The target is the transcriptional repressor smtB homolog from Acholeplasmataceae.

Target sequence: MACKENCNCTLFHKDVIDKVENKMKDDKTYIEISELLKVMSDLTRIKMLEAISEDELCVCDLGHVLGITKSAVSHQLKTLKKYNLVSSNRIGKMVYYKLKNKAIIDLIHASYKELRG

Starting minibinder: GPFVLSKAAANALFDLLQDRLYERAKADGGDSEDAIEEYIDLIEDLADIFYDYYRDDGSTAVISREEFAARIRRLLQ

Predicted complex (target, then binder):
């Protein structure tokens, strides 16, 4: 916010700066948000999260849906699990994955809405 | 072509090794929470080894065939 000519910029800027600083979170919070967004920035991971948005899927089903190997699916799910976005379970020899929290899907859908205007 | 067969071969080998790890899990503790967690961890570790060697995007393998075999052998211990 540039100060207009002939105004007291010191007093005006201080009030604006103080208001902004009071709204800012700590650096740890922004680092955590940044890391989450980096995890989300992968095409395969975004499609995977959408695929399991309604119900859990096994590694085999996800491989079919995404057109990639089971090992590539499991590798990506391990990353998502590390960041607490998904949980896993075993039924027989099959490993199933589901979302821990649907909030991440809201982020994907908000992004879609922004792209469509 | 050889690229298509390579992906199918990678999946078949993964399935074979997954079956072996599952047989071990059944023998070691079956359906206990600890046994389930260990099995899932082993499958995810197996997937990392495969991901570094059988690249889905056609890129050059991150590890050699010898390193791949060594990591698989270590995992199956």
């Amino acid at each position: 916010m540039a100060c207009k000519e002939n105004c007291n910029c010191t007093l005006f800027h201080k009030d604006v700066i103080d208001k902004v600083e009071n709204k800012m979170k700590d650096d740890k919070t922004y680092i955590e948000i940044s890391e989450l967004l980096k995890v989300m920035s992968d095409l395969t991971r975004i499609k995977m999260l959408e695929a399991i948005s309604e119900d859990e899927l096994c590694v085999c089903d996800l491989g079919h849906v995404l057109g990639i190997t089971k090992s590539a699916v499991s590798h990506q799910l391990k990353t998502l699990k590390k960041y607490n976005l998904v949980s896993s379970n075993r039924i027989g020899k099959m490993v199933y994955y589901k979302l821990k929290n649907k909030a991440i899907i809201d982020l994907i859908h908000a992004s879609y809405k922004e792209l469509r205007g | 072509g050889p690229f298509v067969l390579s992906k199918a071969a990678a999946n078949a080998l993964f399935d074979l090794l997954q079956d072996r790890l599952y047989e071990r899990a059944k023998a070691d503790g079956g359906d206990s929470e600890d046994a389930i967690e260990e099995y899932i961890d082993l499958i995810e570790d197996l997937a990392d080894i495969f991901y570094d060697y059988y690249r889905d995007d056609g890129s050059t393998a991150v590890i050699s065939r010898e390193e791949f075999a060594a990591r698989i052998r270590r995992l199956l211990q």

Every structure and outcome here is a computer prediction, with no experiment behind it.

Step 1 makes four swaps in the binder: glutamine in place of Tyr22 (helix 1), aspartate in place of Ile36 and glutamine in place of Asp48 (helix 2), and methionine in place of Asp56 (a loop). On the target, Tyr22 touches Gly92 and Lys93, Ile36 touches Arg90, Asp48 engages His75 and Lys78, and Asp56 hydrogen-bonds to Thr69. The set is expected to reduce affinity and is dropped. Asp36 gains a salt bridge to target Arg90, but binder Gly30 and Asp31 lose hold of that arginine. The Gly92 contact, position 48's bridge to Lys78 and the Thr69 hydrogen bonds also go, so no single swap can be blamed.

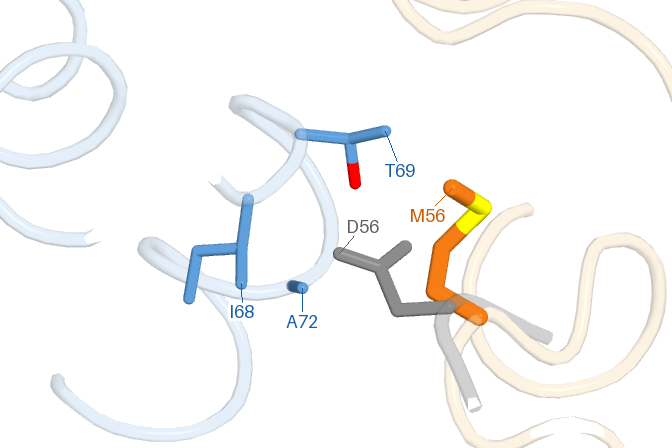
Methionine (orange) in place of Asp56 (gray), with target Ile68, Thr69 and Ala72 in blue. The close-ups each come from a single predicted structure, whose polar contacts are dashed; a bond that most other predictions lack is treated as absent in the text.

Step 2 puts threonine in place of Tyr22, which rests against target Gly92 and Lys93. Predicted affinity falls sharply, and no reliable bound arrangement emerges. A short, branched side chain probably cannot reach the loop that the ring covers. Tyr22 stays.

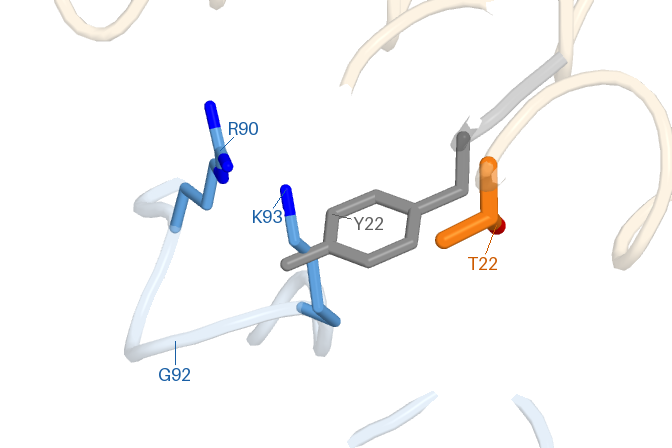
Threonine in place of Tyr22, with target Arg90, Gly92 and Lys93.

Step 3 tries arginine in place of Gln18, a helix 1 residue hydrogen-bonded to the backbone of target Lys93. Affinity is expected to hold steady, and the swap is not kept. The arginine lies against Lys93 but brings its positive charge near both that residue and target Lys70, so packing and repulsion may cancel.

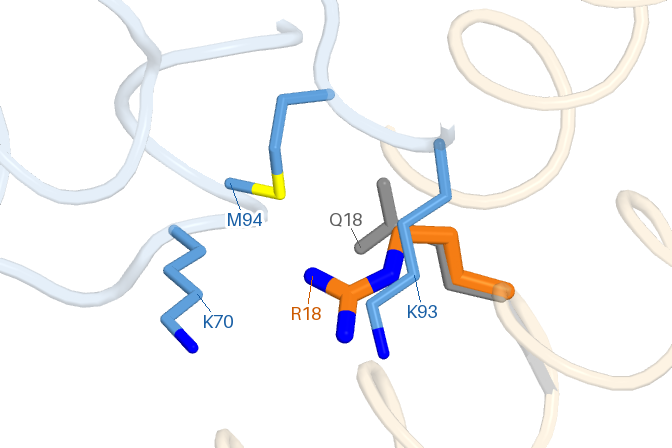
Arginine in place of Gln18, with target Lys70, Lys93 and Met94.

In step 4, glycine goes in place of Asp45, which forms a salt bridge from helix 2 to target Lys78. Little change in affinity is predicted, and Asp45 remains. Glycine makes no lasting target contact, which suggests this bridge is dispensable, perhaps because binder Asp48 also pairs with the lysine.

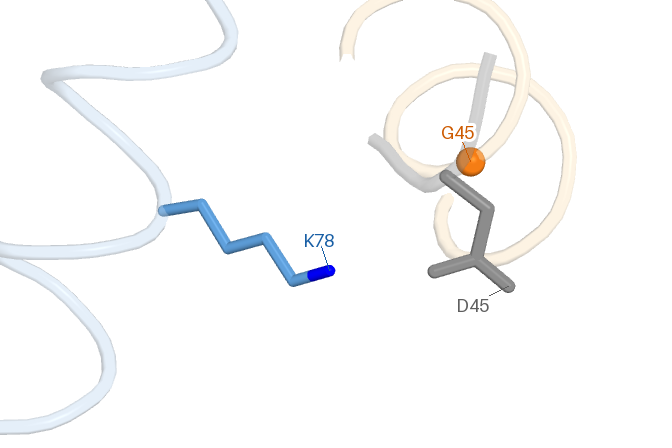
Glycine in place of Asp45, with target Lys78.

Step 5 places asparagine in place of Asp15, the helix 1 salt-bridge partner of target Lys70. This is expected to leave affinity about the same, so Asp15 stays. Asparagine hydrogen-bonds to the lysine, apparently an adequate substitute for the charge pair.

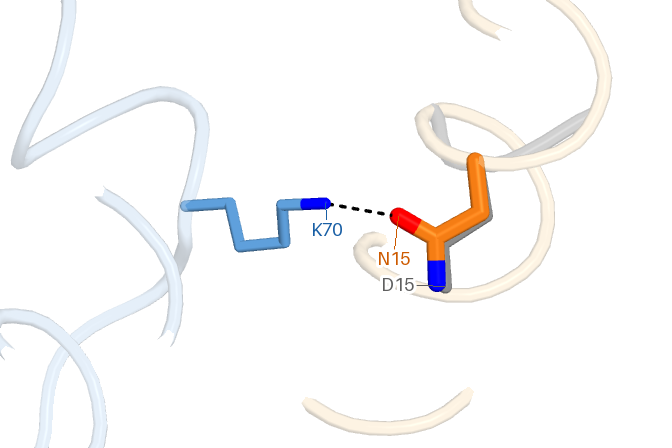
Asparagine in place of Asp15, with target Lys70.

Step 6 uses glutamate in place of Asp56, the loop residue hydrogen-bonded to the side chain and backbone of target Thr69. The swap is expected to enhance affinity, making this the best design so far. Glutamate keeps those bonds and also touches target Ile68 and Ala72. Its extra methylene likely adds packing without sacrificing the polar anchor.

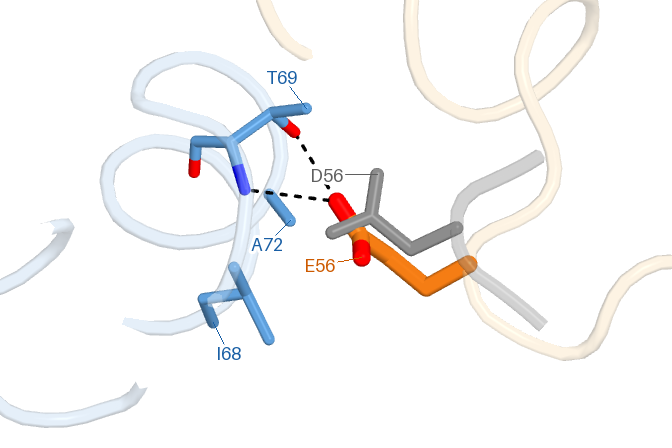
Glutamate in place of Asp56, with target Ile68, Thr69 and Ala72.

Step 7 puts lysine in place of Glu44 on helix 2. The glutamate leans on target Lys78, pairs with Lys81 and hydrogen-bonds to Tyr97. A large loss of affinity is predicted, and the swap is discarded. There is no trustworthy complex to inspect, but repulsion from the target's lysines is a plausible cause.

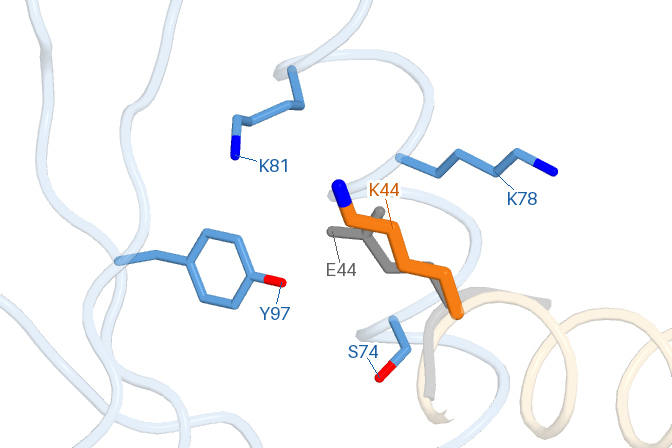
Lysine in place of Glu44, with target Ser74, Lys78, Lys81 and Tyr97.

Step 8 tests tryptophan in place of Glu56, which contacts target Ile68, Thr69 and Ala72. It is expected to reduce affinity, so Glu56 stays. The ring touches the same residues but loses the hydrogen bonds to Thr69, suggesting that bulk cannot replace them.

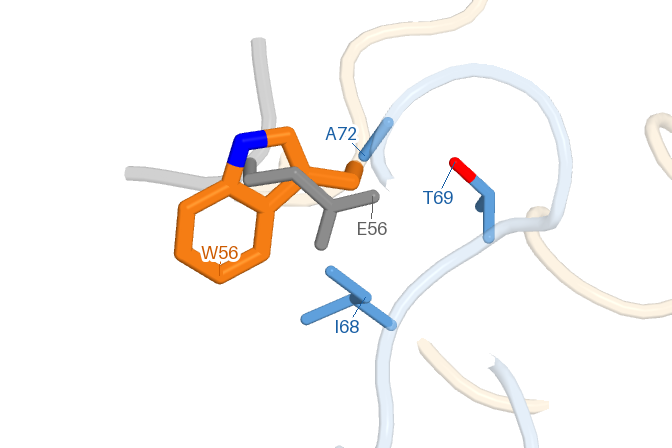
Tryptophan in place of Glu56, with target Ile68, Thr69 and Ala72.

Step 9 combines tyrosine in place of Gly30, whose loop backbone hydrogen-bonds to target Arg90, with phenylalanine in place of Glu37, which grazes target Lys81 from helix 2. Predicted affinity drops, and neither is kept. Tyr30 retains the bond and adds packing on Arg90, while Phe37 finds no stable partner. These contacts do not clearly explain the loss.

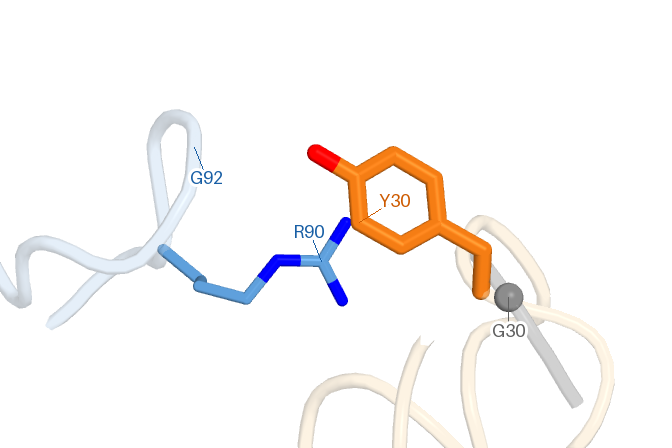
Tyrosine in place of Gly30, with target Arg90 and Gly92.

Step 10 brings threonine in place of Tyr51, a helix 2 residue lying against target His75. Affinity is expected to improve, and Thr51 joins Glu56 in the best design so far. Threonine still touches His75, so the contacts leave the gain unexplained, though a smaller side chain may simply fit more easily.

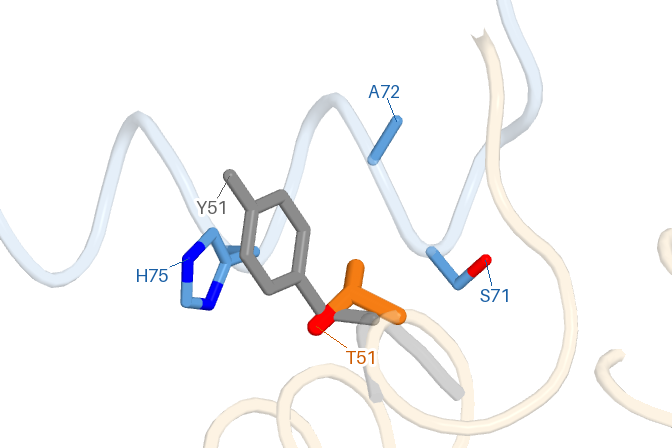
Threonine in place of Tyr51, with target Ser71, Ala72 and His75.

Step 11 changes helix 1, with glycine in place of Asn11 and alanine in place of Asp15. Asn11 touches target Thr69 and hydrogen-bonds to the backbone of Lys70, whose charge Asp15 pairs with. Together the swaps are expected to reduce affinity greatly, and both are dropped. No dependable binding geometry is found. Stripping both polar groups away from Lys70 may be responsible, and glycine may also loosen the helix.

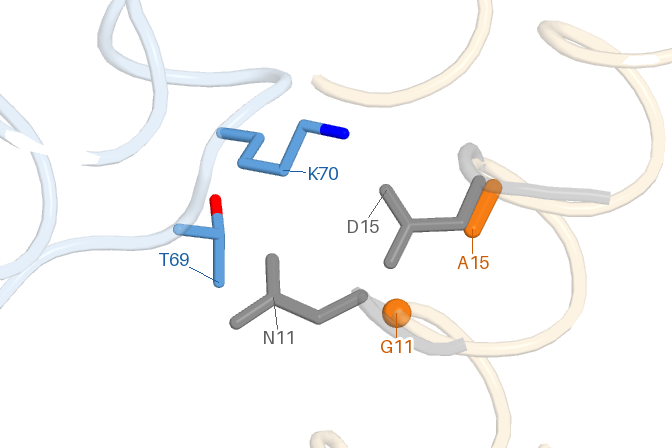
Glycine in place of Asn11 and alanine in place of Asp15, with target Thr69 and Lys70.

Step 12 puts methionine in place of Ala25 on helix 1, plus leucine in place of Glu44, glycine in place of Ala47 and methionine in place of Phe50 on helix 2. Ala25 has no regular partner. On the target, Glu44 engages Lys78, Lys81 and Tyr97, Ala47 touches Ser71, Ser74 and His75, and Phe50 touches Ser71. The combination is expected to enhance affinity, and all four carry forward.

Leu44 nestles among target Ser74, Leu77, Lys78 and Lys81, while binder Glu37 picks up a bridge to Lys81. Gly47 only skims its former partners, Met50 stays on target Ser71, and Met25 brushes target Arg90. Nonpolar packing at 44 and less bulk at 47 may seat the helix better, but no swap's contribution is isolated.

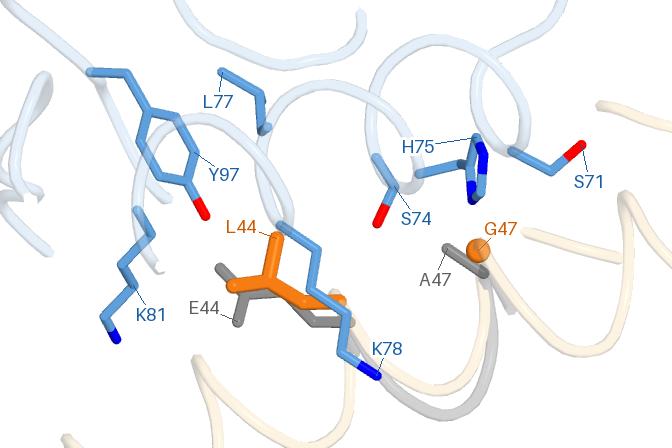
Leucine in place of Glu44 and glycine in place of Ala47, with target Ser71, Ser74, His75, Leu77, Lys78, Lys81 and Tyr97.

Step 13 tries arginine in place of Ala12, a helix 1 position with no persistent target contact. Predicted affinity is essentially unchanged, and Ala12 remains. Arginine finds no partner either, so the position probably lies outside the interface.

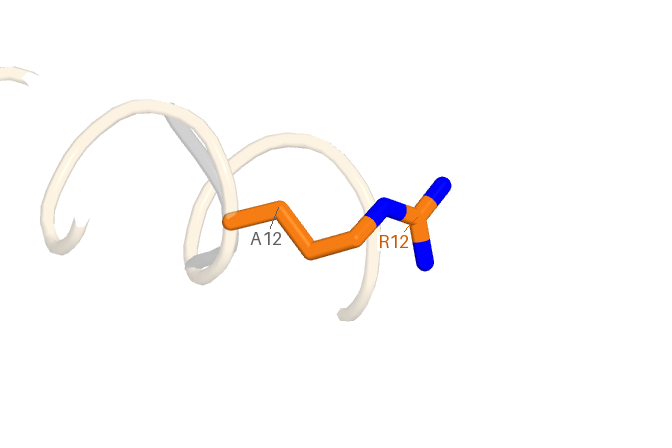
Arginine in place of Ala12, with no target residue near enough to show.

Step 14 pairs threonine in place of Ile36, which touches target Arg90, with serine in place of Asp48, which hydrogen-bonds to target His75 and bridges to Lys78. These helix 2 swaps are expected to enhance affinity and enter the best design so far. Thr36 keeps the Arg90 packing and adds a hydrogen bond, while Ser48 holds His75 and releases Lys78. Binder Met25 and Tyr39 also settle against target Arg90 and Val95, respectively. A better fit around Arg90 may outweigh the lost bridge, though either swap could contribute.

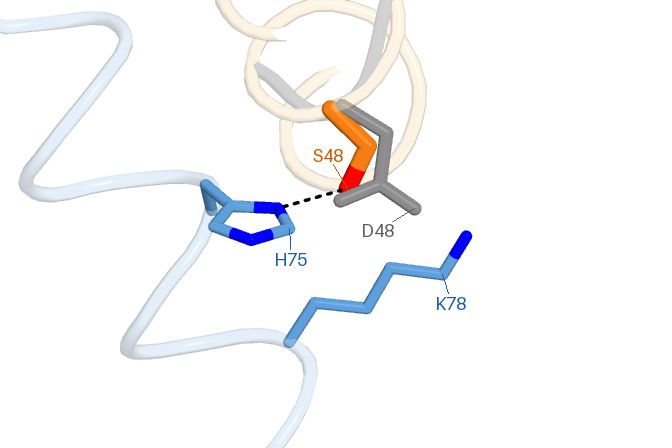
Serine in place of Asp48, with target His75 and Lys78.

Step 15 introduces serine in place of Asp19 on helix 1, with aspartate in place of Glu37, glutamate in place of Asp41 and lysine in place of Gly47 on helix 2. Asp19 pairs with target Lys93, Glu37 and Asp41 pair with target Lys81, and Gly47 skims target Ser71, Ser74 and His75. Predicted affinity falls steeply, and the set is rejected. The binder cannot be placed with confidence. Lysine at 47 may collide with the target helix, but disturbed salt bridges could matter too.

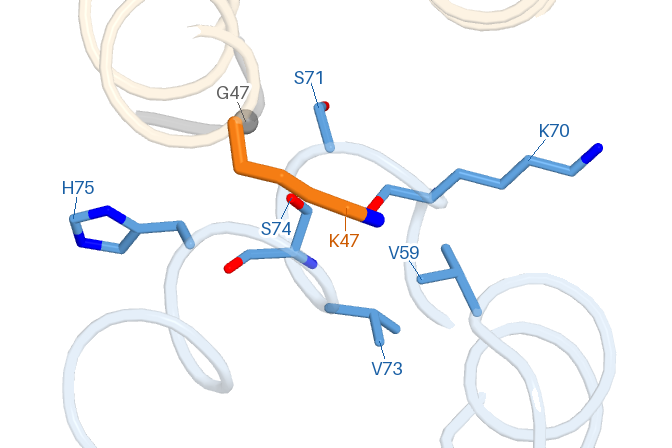
Lysine in place of Gly47, overlaid on the earlier design's pose, with target Val59, Lys70, Ser71, Val73, Ser74 and His75.

Step 16 puts tryptophan in place of Asn11 and glutamine in place of Asp15, the helix 1 residues holding the backbone and side chain of target Lys70. The pair is expected to reduce affinity substantially and is not kept. Trp11 touches Lys70 without the hydrogen bond, and Gln15 hardly reaches it. Hydrogen bonds from binder Gln18 to target Lys93 and from binder Ile43 to target Ser74 also disappear, so the bulky ring may be shifting the whole binder.

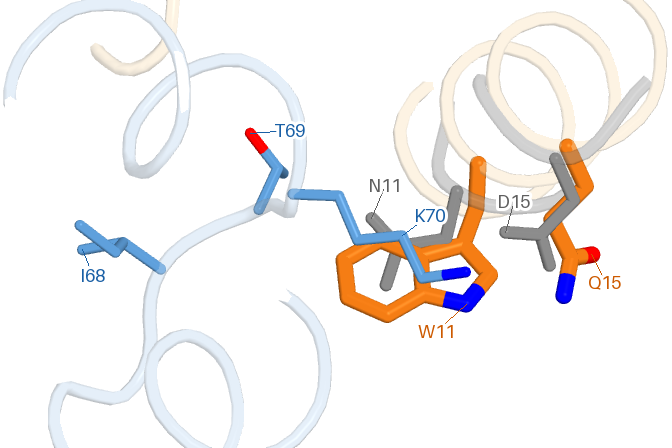
Tryptophan in place of Asn11 and glutamine in place of Asp15, with target Ile68, Thr69 and Lys70.

The best design overall comes from step 14, carrying Met25, Thr36, Leu44, Gly47, Ser48, Met50, Thr51 and Glu56. Its interface is modelled with confidence, and its predicted affinity is far above that of the start.

Final sequence: GPFVLSKAAANALFDLLQDRLYERMKADGGDSEDATEEYIDLILDLGSIMTDYYREDGSTAVISREEFAARIRRLLQ

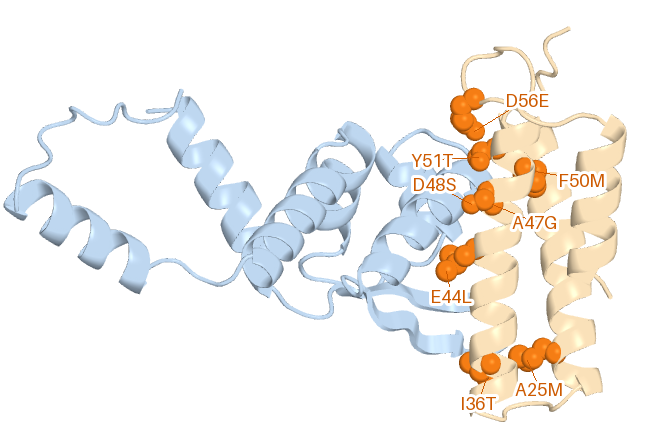
The final complex, with the target pale blue, the binder pale orange and side chains that differ from the start as orange spheres.

Against this lysine- and arginine-rich site, the predictions favor an acidic binder with well-placed hydrogen bonds and snug packing. On helix 1, that means Tyr22's ring against target Gly92 and Lys93, and compact polar residues facing target Lys70: asparagine at 11, and aspartate or asparagine at 15. At loop position 56, they favor glutamate hydrogen-bonded to target Thr69.

On helix 2, they prefer threonine to tyrosine at 51. With support only from combined swaps, they also favor threonine at 36 beside target Arg90, leucine at 44 against target Leu77, glycine at 47, serine at 48 for target His75, and Glu37 and Asp41 near target Lys81. Not every salt bridge appears necessary, notably those to target Lys78. The predictions argue against a positive charge at 44, a short side chain at 22, hydrophobic replacements at 56, losing the polar contacts at 11 and 15 together and, more tentatively, bulk at 11 or 47.